Student: The target is pyridoxamine 5-phosphate oxidase from Acetobacterium: MNEVISYLNECGVFFISTVDGAKPKVRPFGFVMDYEGKLCICTSNKKPFFSQIKSNPSVEICSSKGAKWMRLQGNAVVCTTPESQAKALAVMPMLSGMYSVGDGSFEIIAIEDGIADFNTMTGEHHQVTL

The starting design is a 91-residue minibinder: QLKKLSAKEIIKLAEDFLEEMEENGDDFSDEDSEEMEELFQALMAAYAEKKADDSDDDKMDFFLAMYRIASKNDPEGLLKLMKIIIKAIKQ

A model of the two together, with the target as the first chain:
Amino acid sequence: MNEVISYLNECGVFFISTVDGAKPKVRPFGFVMDYEGKLCICTSNKKPFFSQIKSNPSVEICSSKGAKWMRLQGNAVVCTTPESQAKALAVMPMLSGMYSVGDGSFEIIAIEDGIADFNTMTGEHHQVTL
Amino acid sequence: QLKKLSAKEIIKLAEDFLEEMEENGDDFSDEDSEEMEELFQALMAAYAEKKADDSDDDKMDFFLAMYRIASKNDPEGLLKLMKIIIKAIKQ
């Protein structure tokens, strides 16, 4: 868990893929946190991303920096509460420009049953289970 | 506080901040850093309001990522990012 969140924070941007019927979809994300032992991201429930994970929770995150990259596969589960929203805003105050606790659109999403694969250009590989 | 201002007013404040930082060089005080964070929050709110009808807009998430990277140790990058978001609001 800590290694995955630390790596995503080190990369800054990471990309989350979803299933939309028979089509893959992918977009960038810039926020991740450890909330109650779970890797959490945030989104607006008005975005297609939210509809896609509600229909099919299977997601994969890809991120890279330098000669290292990571893929994390897991299931996206809504864990929105006033407490999880408040924690996200405390972790990244910049989010307050877009979201507030209880605004009706701010969603906190946990990645459950995650398996992360780390790789380097020199062929090193290891796996982390969330 | 700043969230009560119009987009035009927030842009003016941000442009004045950028001009002041140019005159003072790259020396950021704690007060400058706090003002910058407040301006970014207000600018992001202004952009989000402008794009309220565009549910599939990725720029907000990309700006968050760029901000996180630059805020670690790249003050010039933060000033450049502020210019970028101002331009995005005006478009």

How does it sit?

Tutor: Mainly through helices 2 and 3. The binder's F40, M44, L64 and Y67 gather around target M94, with L64 also reaching M92, L95 and M98. Binder F62 lies against target V13 and P28, and binder D61 forms a salt bridge with target K47. The structures and the effects scored at their interface are all computed, not measured.

Student: What does the first trial, A65→H in helix 3, do?

Tutor: Computed binding goes down. Alanine rests against target V13, and a ring may not fit there. The histidine variant has no reliable pose, so that explanation is tentative.

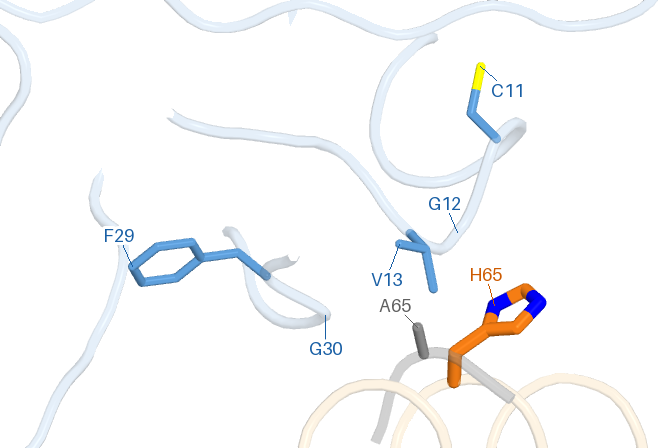
A65→H near target G12, V13 and G30, with the old side chain gray, the new one orange and target residues blue. The close-ups each come from a single predicted structure, whose polar contacts are dashed; the description keeps to bonds found in a majority of the models.

Student: And F40→Y with Q41→H, in helix 2?

Tutor: Predicted affinity decreases. Both positions still touch target M94, but histidine loses glutamine's hydrogen bond to the backbone of target P93. That could be the cost, though the two changes aren't separated.

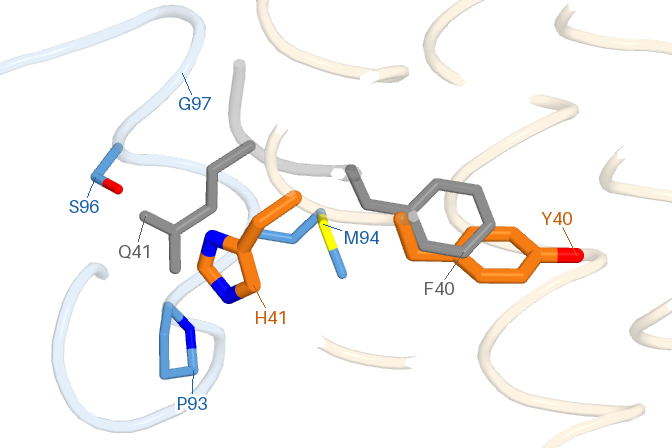
F40→Y and Q41→H beside target P93 and M94.

Student: What about L64→F in helix 3?

Tutor: It lowers computed binding. The ring keeps leucine's partners and adds target G30, but binder D56, D58 and F62 each lose a contact. Its bulk may shift the helix.

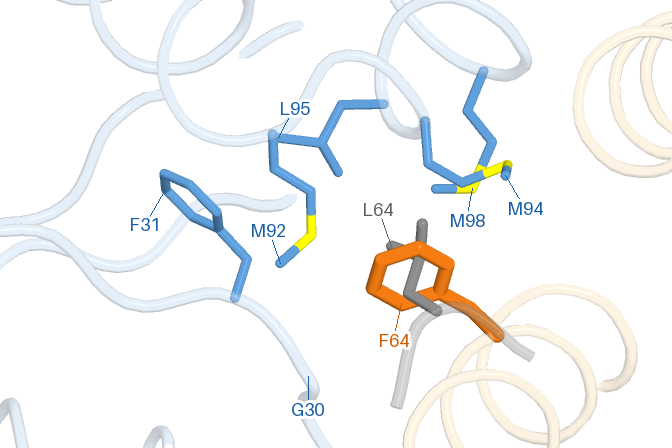
L64→F among target M92, M94, L95 and M98.

Student: And F62→Y, on the same helix?

Tutor: Predicted affinity increases, making this the working design. Tyrosine keeps an aromatic ring against target V13 and P28. Elsewhere some contacts go and others appear, including binder E37 with target P93, but the added hydroxyl has no evident partner to explain the gain.

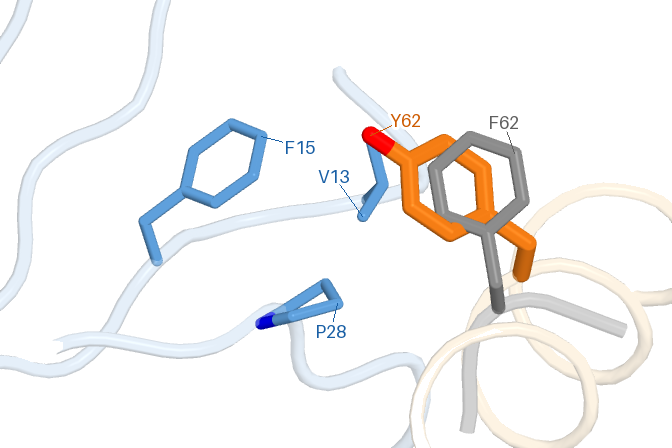
F62→Y beside target V13, F15 and P28.

Student: How does L64→I fare?

Tutor: Computed binding drops. Isoleucine, which branches closer to the backbone, trades target M94 for F31. Binder D61 and R68 also lose hydrogen bonds to the target backbone, although R68 finds another.

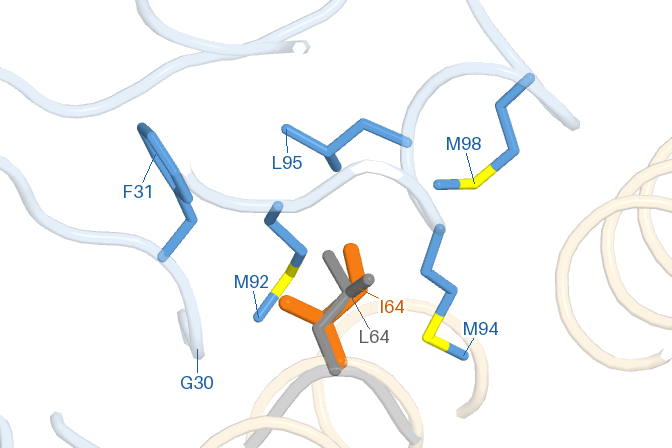
L64→I near target F31, M92 and M94.

Student: And L64→S?

Tutor: Predicted affinity falls sharply. Of leucine's partners, serine retains only target M92. A small polar group probably leaves this hydrophobic patch poorly covered.

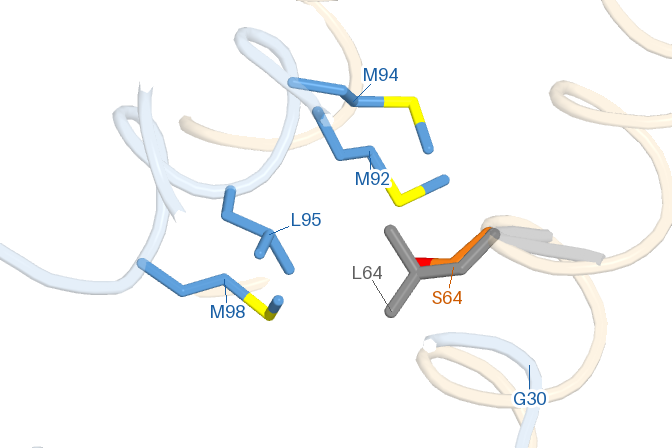
L64→S facing target M92, M94, L95 and M98.

Student: The next trial pairs S55→P, in the loop before helix 3, with A65→G. What happens?

Tutor: Computed binding goes up, and the working design takes both. Serine had no stable contact, whereas proline grazes target K46 and K47. Glycine only brushes target G12, V13 and G30, where alanine rested on the first two. Proline may steady the loop, or glycine may ease a tight fit, but neither can be credited alone.

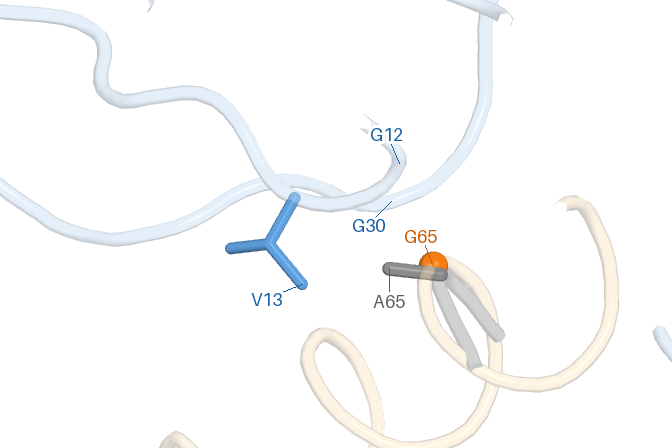
A65→G beside target G12, V13 and G30.

Student: What about L64→A with I85→F in helix 4?

Tutor: Together they decrease predicted affinity. Alanine no longer reaches target M94, L95 or M98, and position 85 loses its faint contact with M94. The shortened side chain at 64 is a plausible cause, though it isn't isolated.

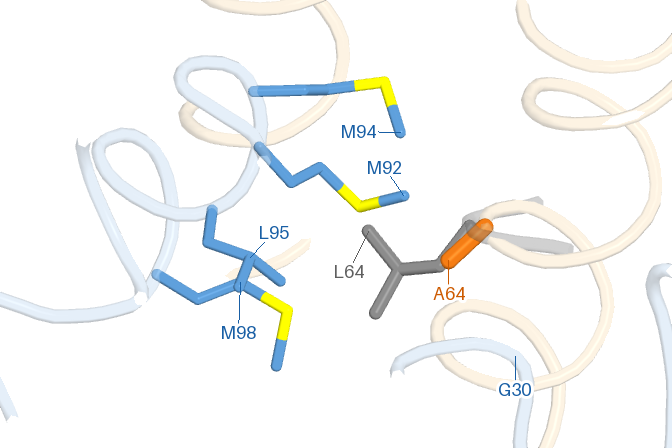
L64→A facing target M92, M94, L95 and M98.

Student: And L64→I, now with P55 and G65 in the binder?

Tutor: Computed binding is about level, and leucine stays. Target M94 is again exchanged for F31, but this time no hydrogen bonds are lost elsewhere, which may explain the milder result.

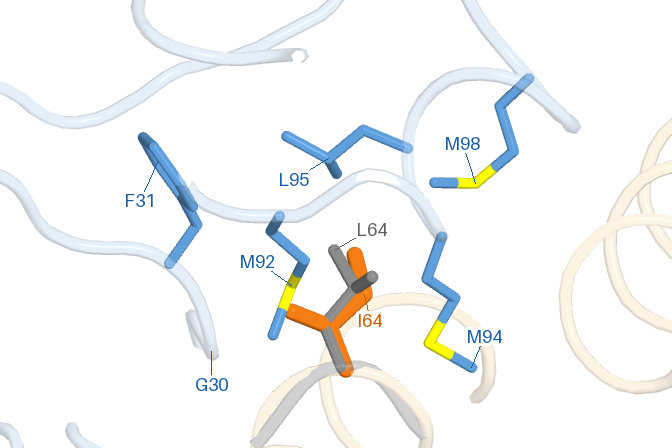
L64→I among target F31, M94 and L95.

Student: What do D58→N and L64→F do together in helix 3?

Tutor: Predicted affinity goes down. Position 58 still touches target P28 and the ring keeps leucine's partners, but binder M44 loses target M98. Crowding would fit the earlier phenylalanine trial, although asparagine may contribute.

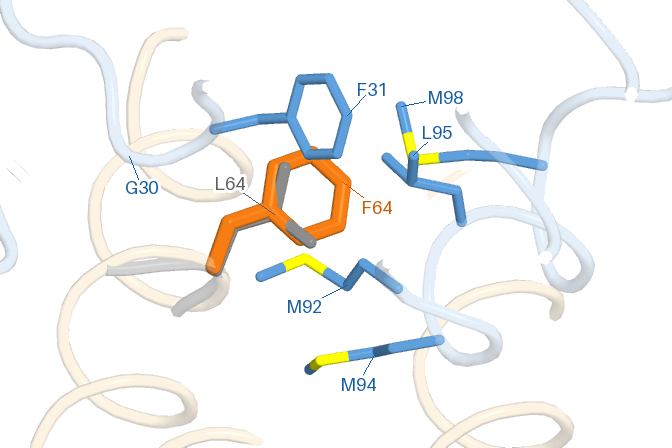
L64→F near target G30, M94 and M98.

Student: And M60→V, also in helix 3?

Tutor: There is little change in computed binding, so methionine remains. Both side chains touch target M98, suggesting that a shorter hydrophobic group suffices.

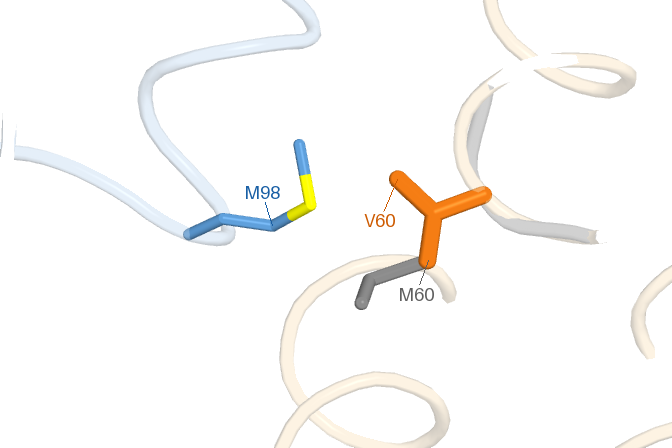
M60→V beside target M98.

Student: Farther along that helix, what about I69→K?

Tutor: Predicted affinity rises, and lysine joins the working design. Isoleucine lay against target C11 and G12, while lysine skims the stretch from N9 to G12. Its positive charge may suit target E10, though no salt bridge appears. The gain comes despite binder Q41 losing its hydrogen bond to target P93.

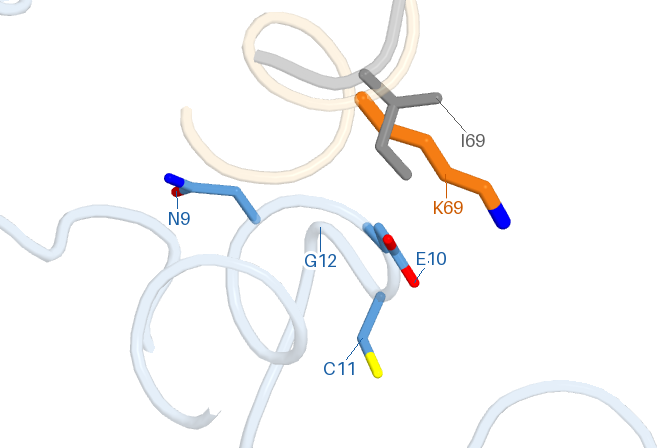
I69→K alongside target N9, E10, C11 and G12.

Student: What does E37→Q in helix 2 do?

Tutor: It leaves computed binding about the same and isn't kept. Either residue rests on target P93, a contact that seems not to need the charge.

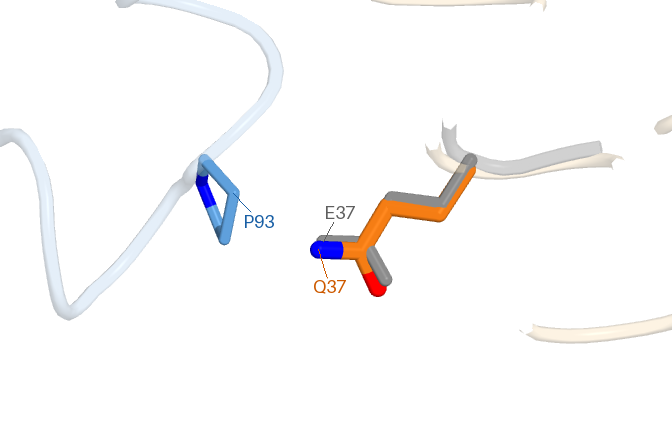
E37→Q beside target P93.

Student: And L64→I with binder K69 in place?

Tutor: Predicted affinity holds steady, so leucine is retained. Isoleucine once more gives up target M94 for F31, while binder Y67 gains target M92. These shifts may balance out.

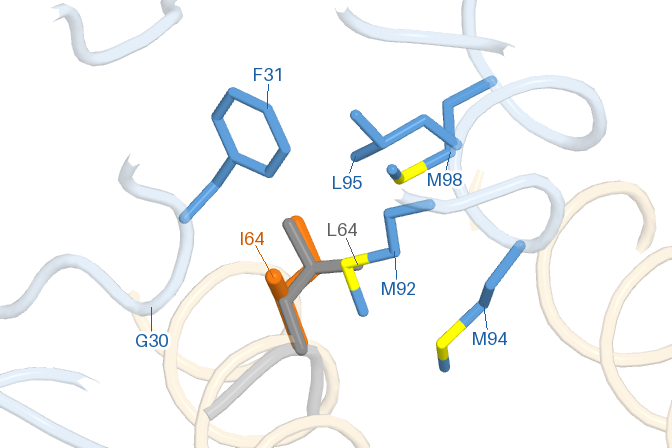
L64→I near target F31, M92, M94 and M98.

Student: How about Q41→S with D61→Y, in helices 2 and 3?

Tutor: Computed binding decreases. Serine swaps contact with target P93 for a hydrogen bond to S96. Tyrosine lies on target P28 and F29 and hydrogen-bonds to T43, but the salt bridge to K47 is gone, as are loop contacts with target K46 and P48. Those losses may outweigh the new bonds.

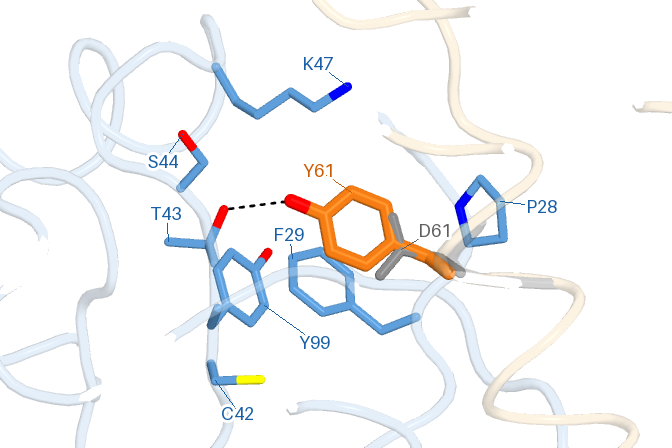
D61→Y among target P28, F29, T43 and K47.

Student: And D61→L alone?

Tutor: That also lowers predicted affinity. Leucine touches target P28 instead of F29, and the same salt bridge and loop contacts disappear. Both replacements point to the value of a negative charge facing target K47.

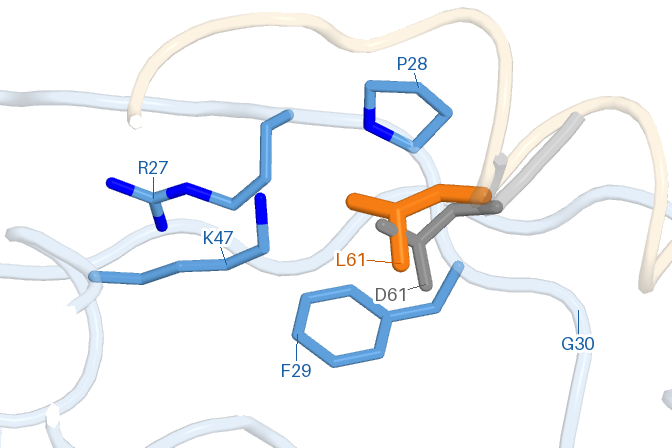
D61→L near target P28, F29 and K47.

Student: What happens with Y67→K in helix 3?

Tutor: Computed binding hardly moves, and tyrosine stays. Lysine keeps the contact with target M94 and adds M92, presumably using its hydrocarbon stem in place of the ring.

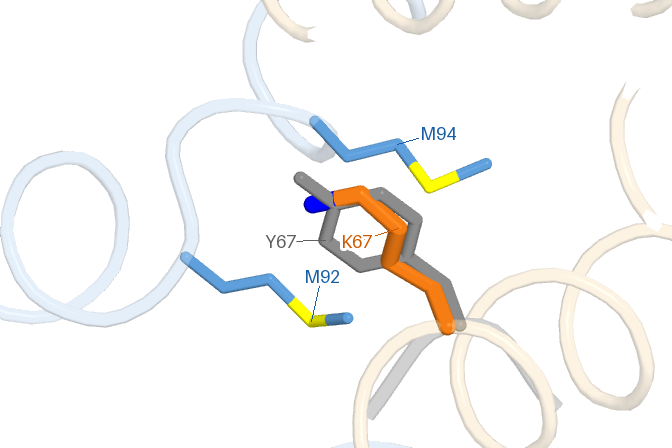
Y67→K beside target M92 and M94.

Student: And Y67→R?

Tutor: Predicted affinity is again essentially unchanged, so the working design stands. Arginine also lies against target M94, and a new hydrogen bond from binder E37 to that residue's backbone brings no clear benefit.

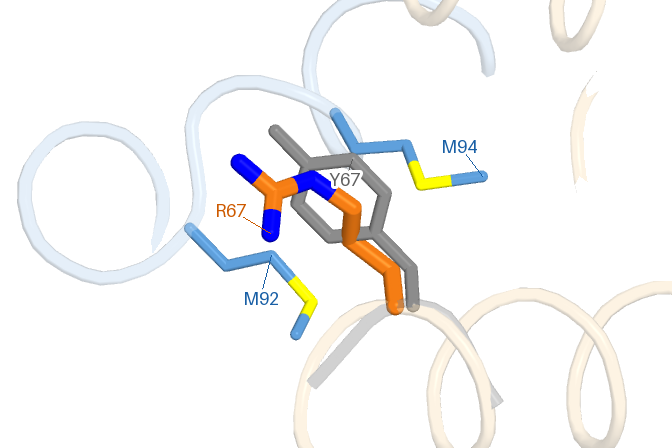
Y67→R beside target M92 and M94.

Student: What about A45→L in helix 2 with D56→E in the loop?

Tutor: Computed binding goes down. The positions keep their respective target partners, G97 and P48. Binder Y67 gains target M92 while R68 loses it, and binder P55 leaves target K46. The larger side chains may disturb the fit, but the contacts don't single out either change.

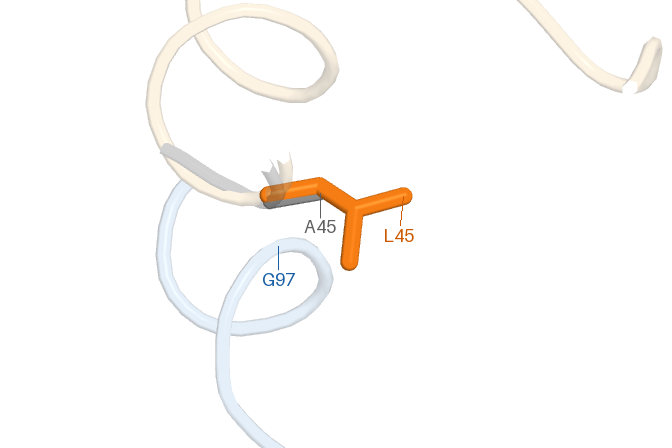
A45→L beside target G97.

Student: Which design comes out best overall?

Tutor: The one carrying S55→P, F62→Y, A65→G and I69→K, whose predicted affinity is far above that of the starting design: QLKKLSAKEIIKLAEDFLEEMEENGDDFSDEDSEEMEELFQALMAAYAEKKADDPDDDKMDYFLGMYRKASKNDPEGLLKLMKIIIKAIKQ

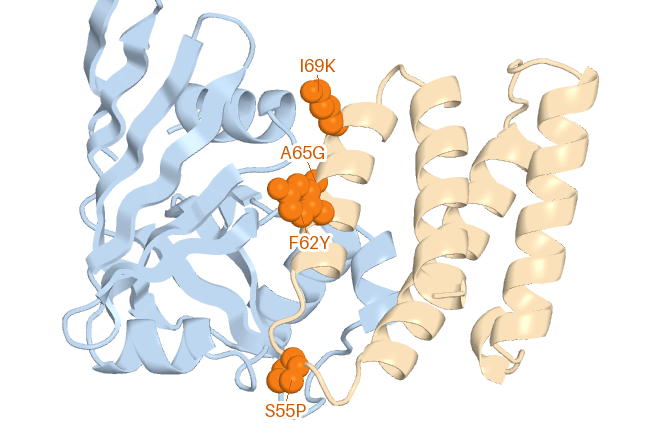
The final complex, with the target pale blue, the binder pale orange and side chains that differ from the start as orange spheres.

Student: So what does this target want from a binder?

Tutor: The predictions favor hydrophobic cover over target M92, M94, L95 and M98, centered on binder L64 and supported by F40, M44, M60 and Y67. Leucine suits position 64 best among the residues tried, with isoleucine at most matching it. They also favor aspartate at binder 61, opposite target K47, and tyrosine at 62, against target V13 and P28. Lysine is preferred to isoleucine at binder 69, and proline at 55 and glycine at 65 help as a pair.

There is latitude elsewhere on the binder: valine serves at 60, glutamine at 37, and lysine or arginine at 67. The predictions argue against a small side chain or phenylalanine at 64, against giving up the charge at 61 and, less certainly, against histidine at 65.